Editing a minibinder against a Paenimyroides lipocalin-like protein

The target was a lipocalin-like domain-containing protein from Paenimyroides.

Target sequence: MKKVLLLLVAVSFSFVSCDKNDDNQVAEVSPIHGKWEVKSFNAEATVNGTPIPDEDLDFENVIGTVFEFKAGNTIAITTFDDFEEKWTTDTGTYVYYPSENKIDCTMTDVEDGTKYTQTMNIKLLNATNYNFNVTEEEKDGGDIYKLSMDINCEKVK

Starting binder: SAAIKEVRRVWREEVEERREEFREAMAEAREEGPEAEGKVLMDYLDSLDELLEDSKEIVREIRAQ

In silico complex, binder last:
Amino acid sequence: MKKVLLLLVAVSFSFVSCDKNDDNQVAEVSPIHGKWEVKSFNAEATVNGTPIPDEDLDFENVIGTVFEFKAGNTIAITTFDDFEEKWTTDTGTYVYYPSENKIDCTMTDVEDGTKYTQTMNIKLLNATNYNFNVTEEEKDGGDIYKLSMDINCEKVK
Amino acid sequence: SAAIKEVRRVWREEVEERREEFREAMAEAREEGPEAEGKVLMDYLDSLDELLEDSKEIVREIRAQ
């Protein structure tokens, strides 16, 4: 997580606008509601087309991360914070686009107030499994960074 | 904790310095070819690993007080 986060988080966050021109209706019972724990993941990354070795993509503490999608379009993400050496919880909001198979999240880091965004591209969503992909591309100083992570979660209880 | 927040702030600043150094080194390496680019990338990633571990050690010292 740390090396990849540094590629992503050294980030110019594009502002995520909540002023979309249409609101999709969310079903009264959303299939995404609940707690989801990461059980496995796979990451691939390049810098200027050069692959980052798999051994540098074996991130610590990704397994065990929890995503909680709540009513009122709120989300909590519990991740391991290397500085506090404990699991900490960021909070934010999400928008679920079932017809596009994606979820857009806008989060605030609980430790320093930094805002960040994330799009989850849904691969599988049912009563017990939530699998999604995240991709990021950043251009910085003539360099092109790309990351793709497949993240596989199971429903908690 | 204010002390741990300061470590995090300093760490972010140092990451940005490493990134600036990486951009300059990569610009030169692109003219040399893929092997040079690969070395610059791996050196950069190694330096970030060291920076994070150093920062975590500082946090551990703060907590031990």

Every structure and outcome here was computed rather than measured, so any effect on binding, however believable, remains a prediction.

1. We began with Arg12Lys, in the binder's first helix, where the arginine formed a salt bridge with target Asp112. The variant was superior by the score and became the current lead. Lysine kept that bridge, while binder Arg19 and Arg30 each lost an interaction, so the contacts did not explain the gain.

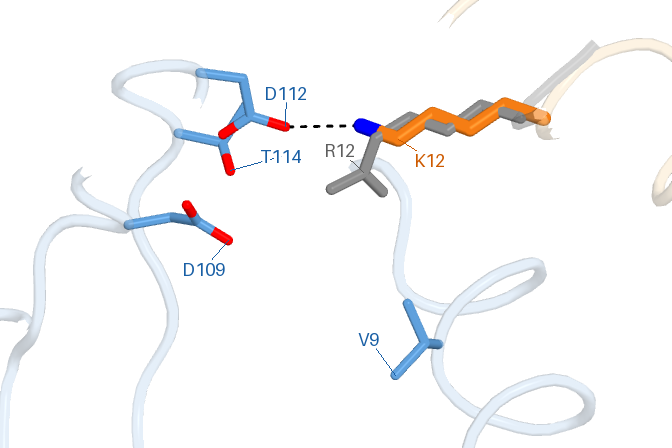
Arg12Lys near target Asp109 and Asp112, with the old side chain gray, the new one orange and target residues blue. Dashes in these pictures mark polar contacts in a single prediction; only those that persist from model to model count as bonds in the text.

2. Next came Phe22Trp, further along that helix, where phenylalanine rested against target Tyr145. By the score it was inferior to the current lead, and Phe22 stayed. Tryptophan still touched Tyr145, though its bulkier ring may have fitted less comfortably.

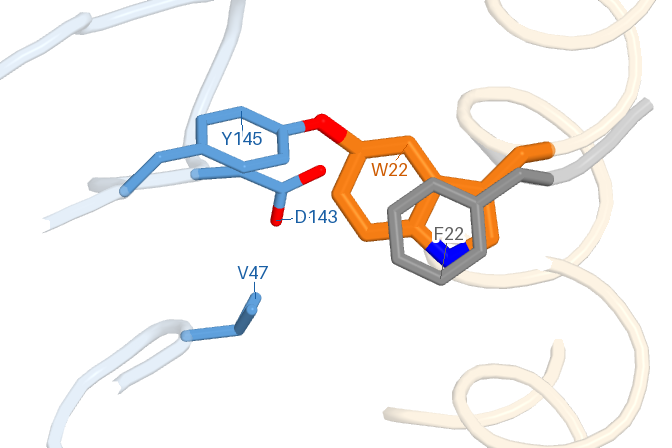
Phe22Trp beside target Val47, Asp143 and Tyr145.

3. Met42Arg, in the second helix, replaced a methionine lying against target Pro53. This round gave a design superior by the score, and we carried it forward. Arginine reached target Asp56, and binder Leu41 picked up target Thr50. A salt bridge probably suited this acidic stretch better than a nonpolar contact.

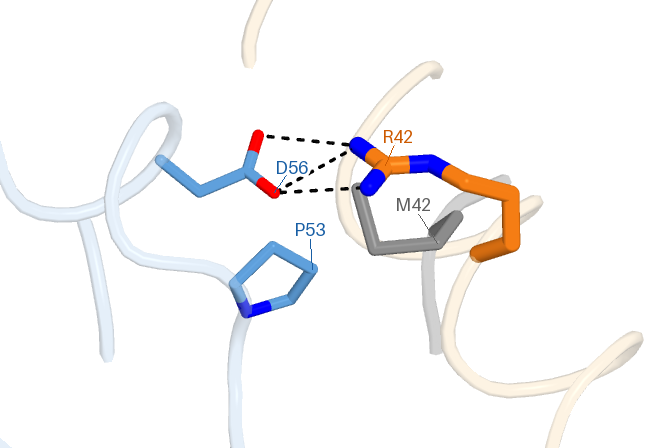
Met42Arg with target Pro53 and Asp56.

4. Then we had Arg19Gly/Arg30Tyr/Leu52Lys/Ser55Glu. On the target, Arg19 engaged Glu138, Asp140 and Tyr145, Arg30 engaged Gly142 and Asp143, and Leu52 and Ser55 both touched Phe83. The combination was far inferior by the score and was dropped. The model could not place it reliably. Losing salt bridges and putting charges against an aromatic ring could both have hurt, but no single edit could be blamed.

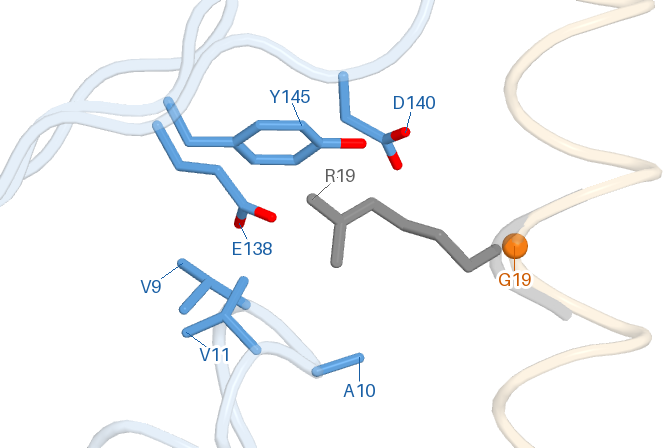
Arg19Gly, laid onto the earlier design's pose, near target Glu138, Asp140 and Tyr145.

5. Lys12Asn changed a lysine that by now bridged both Glu111 and Asp112 of the target. The score marked it inferior, so we kept lysine. Asparagine made no lasting contact, and binder Arg8 also lost its bridge to Glu111. Presumably a short, neutral side chain could not serve this acidic loop as arginine or lysine had.

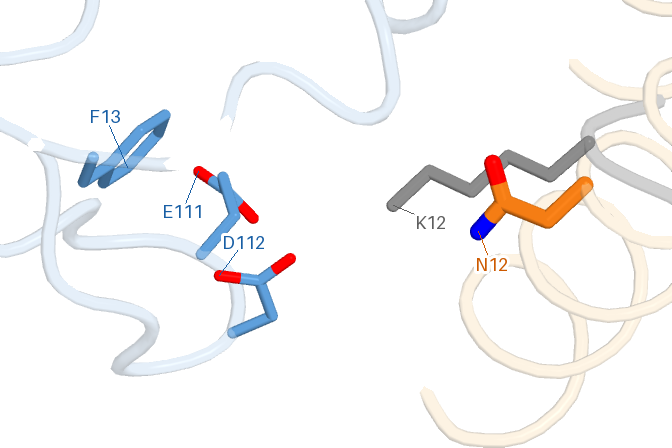
Lys12Asn near target Glu111 and Asp112.

6. This round combined Arg19Asp/Met26Trp/Arg30Asn/Arg63Tyr. Arg19 and Arg30 faced the target's acids at 138, 140 and 143, Met26 touched its Asp143, and Arg63 held its Phe83 to Glu85 segment. The result was inferior by the score, by a wide margin, and was set aside. No dependable binding arrangement emerged. Stripping away positive charge and aiming aspartate at acids was a plausible cause, though the edits were not separated.

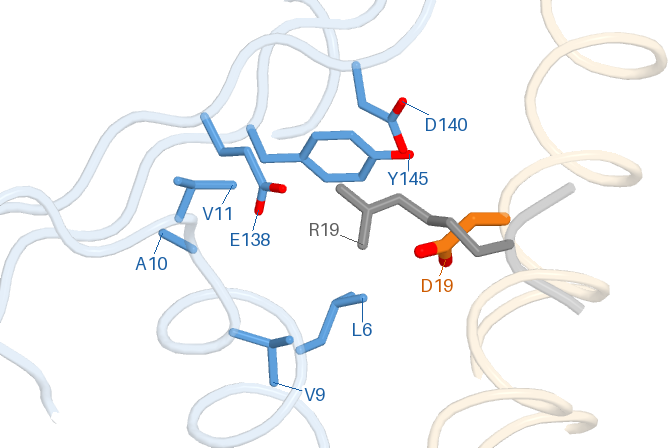
Arg19Asp with target Glu138, Asp140 and Tyr145.

7. Arg63Gln altered the end of the second helix, where arginine hydrogen-bonded to the backbone of target Phe83 and Glu84 and paired with Glu85. It was about level by the score, and the current lead stood. Glutamine kept the backbone bond to Glu84, and binder Arg8 gained a bridge to that residue, perhaps making up for the lost charge.

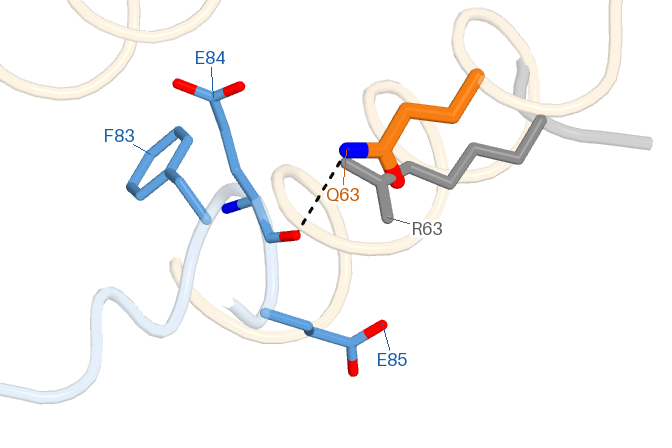
Arg63Gln beside target Phe83, Glu84 and Glu85.

8. Val7Leu lengthened a first-helix side chain that touched target Phe83. It proved superior by the score and took over as the current lead. Leucine stayed on Phe83, while binder Ile4 and Arg8 gained contacts with target Glu84 and a few distant contacts faded. The larger side chain probably covered the ring more fully.

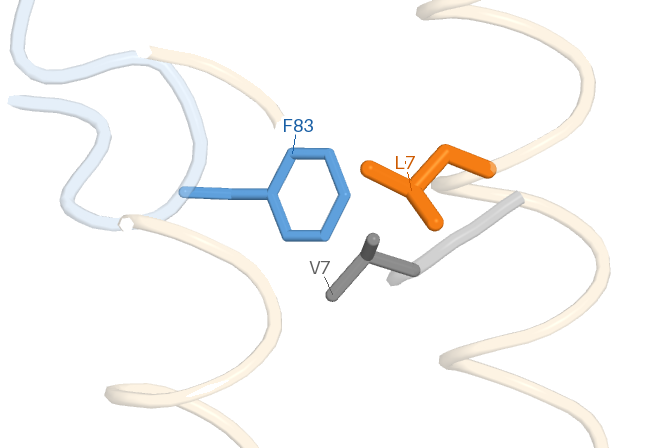
Val7Leu against target Phe83.

9. Next was Arg23Leu/Glu37Asp/Tyr44Phe/Arg63Pro. Arg23 touched target Gly141, Glu37 hydrogen-bonded to target Asn48, Tyr44 lay on target Leu7, and Arg63 held target Glu84. Far inferior by the score, this set went no further. Its position on the target was uncertain. Proline could have disturbed the helix end and lost the hydrogen bond that both arginine and glutamine supplied, but the other edits may have contributed.

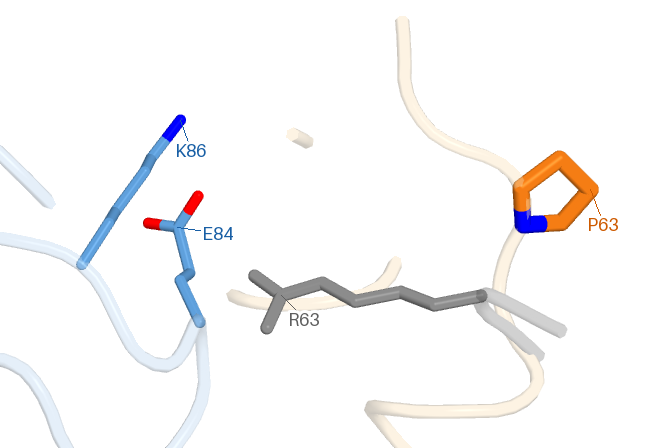
Arg63Pro near target Glu84 and Lys86.

10. In Leu7Val/Arg19Lys/Tyr44His/Asp49Gln, the old residues met, respectively, the target's Phe83, its Ala10, Glu138 and Asp140, its Leu7, and its Lys3. The score rated the variant far inferior, and we discarded it. The binder shifted: Val7 still touched Phe83, but Lys19 lay against target Ala10 and Ser12 without salt bridges, and His44 and Gln49 found no stable partners. Undoing round 8 while losing these interactions likely added up.

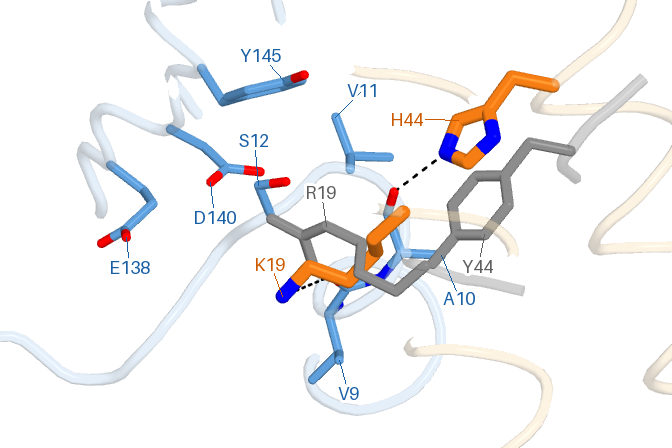
Arg19Lys/Tyr44His with target Ala10, Ser12, Glu138 and Asp140.

11. Met26Arg replaced the first-helix methionine resting on target Asp143. The score was essentially unchanged, as was the current lead. Arginine formed a bridge to Asp143 and touched target Asn48, but binder Arg30 and Glu37 gave up contacts with those same residues. The edit seemed to trade interactions rather than add them.

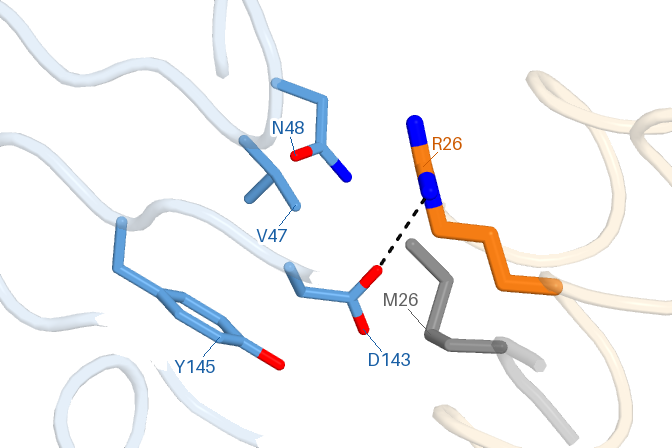
Met26Arg near target Asn48, Asp143 and Tyr145.

12. Arg63Gln returned, now with Leu7 in the binder; the arginine bound target Glu84 and sat near the like-charged Lys86. Once more the two designs were comparable by the score, and arginine remained. Glutamine again kept the backbone bond to Glu84, suggesting that positive charge was optional here.

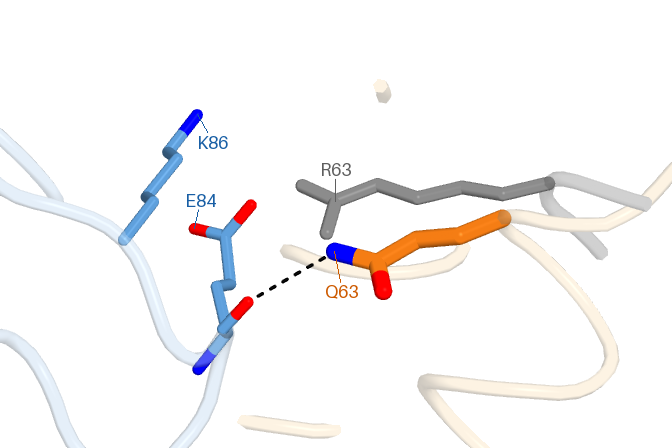
Arg63Gln with target Glu84 and Lys86.

13. Trp11Tyr swapped a first-helix ring that leaned on target Phe83. It came out neither superior nor inferior by the score and was not adopted. Tyrosine made the same contact, so either aromatic apparently sufficed.

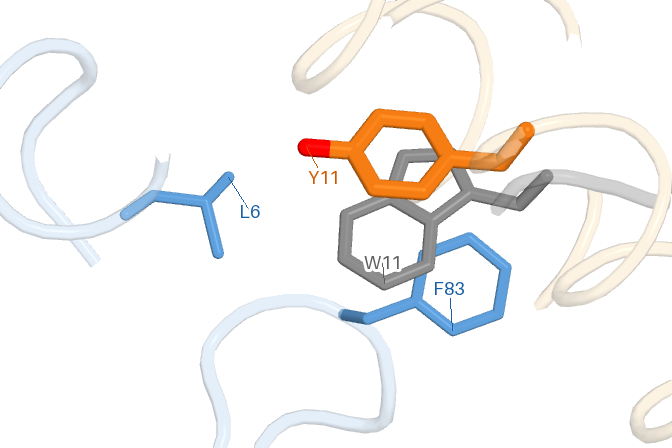
Trp11Tyr beside target Leu6 and Phe83.

14. Asp49Tyr changed a second-helix aspartate that was paired with target Lys3. By the score, this was roughly a tie, and we kept Asp49. Tyrosine found no regular partner, which implied that the salt bridge had contributed little.

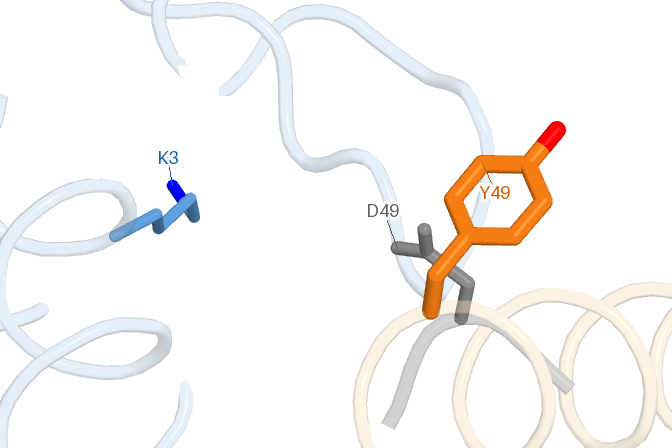
Asp49Tyr near target Lys3.

15. Ser55Pro fell within the second helix, at a serine touching target Phe83. This edit was far inferior by the score and was rejected. The model offered no trustworthy placement of the binder. Proline lacks the backbone hydrogen that a helix needs, and it probably distorted the surface facing Phe83.

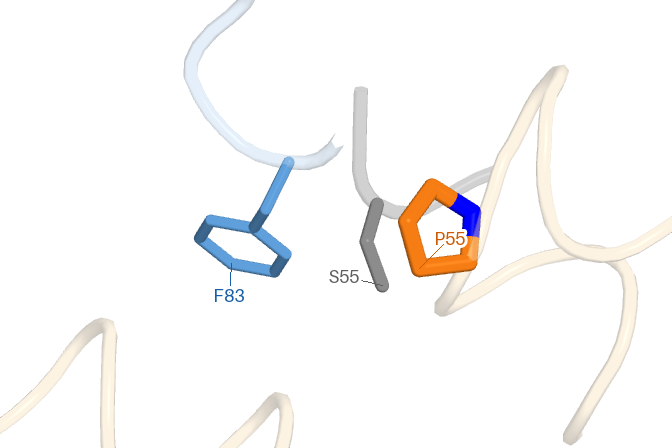
Ser55Pro, laid onto the earlier design's pose, beside target Phe83.

16. Then came Glu17Ile/Met26Arg/Glu37Phe/Ser55Asn. Glu17 had no consistent target contact, Met26 touched target Asp143, Glu37 bonded to target Asn48 while sitting near the like-charged Asp143, and Ser55 touched target Phe83. Together they were superior by the score and became the current lead. Arg26 now bridged Asp140 and Asp143 and hydrogen-bonded to Tyr145, Phe37 lay against target Val47, Asn55 stayed on Phe83, and Ile17 remained uninvolved. Since Met26Arg alone had been neutral, its companions evidently mattered. Removing Glu37 may have eased repulsion and let Arg26 settle differently, but no variant isolated that effect.

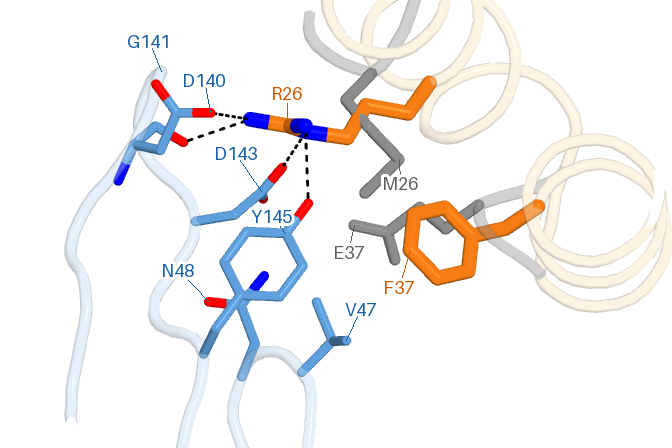
Met26Arg/Glu37Phe with target Val47, Asp140, Asp143 and Tyr145.

That design was the best overall, carrying Val7Leu/Arg12Lys/Glu17Ile/Met26Arg/Glu37Phe/Met42Arg/Ser55Asn. It was far superior to the starting binder by the score, and its interface was predicted with confidence.

Final binder: SAAIKELRRVWKEEVEIRREEFREARAEAREEGPEAFGKVLRDYLDSLDELLEDNKEIVREIRAQ

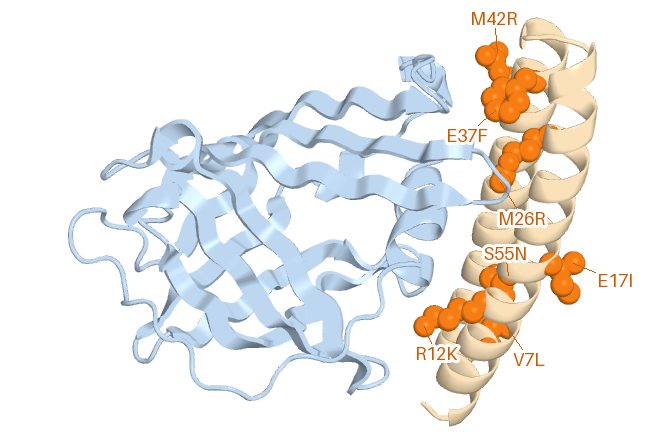
The final complex, with the target pale blue, the binder pale orange and side chains that differ from the start as orange spheres.

So what did this target want? The predictions favored close packing around its Phe83, supplied by binder Leu7, Trp11, Leu52, Asn55 and Val59. Leucine was preferred to valine at 7, and tyrosine could stand in at 11. Further along, binder Phe22 on target Tyr145, Phe37 on target Val47 and Leu41 on target Ile52 provided more nonpolar contact.

The predictions also favored long, positive side chains facing the target's acids. Binder Arg8 met Asp81, Glu84 and Glu111, Lys12 met Asp112, Arg42 met Asp56, and Lys56 and Arg60 met Glu85, while Arg23, Arg26 and Arg30 covered Asp140 and Asp143. Not every charge counted: glutamine served at binder position 63, and Asp49 was dispensable.

Finally, the predictions argued against proline within the helix at binder position 55, tryptophan at 22, a short neutral residue at 12, and removing several salt bridges at once. Every variant that replaced binder Arg19 fared much worse, but that residue was never changed alone and made no steady contact in the final model, so its importance remained open.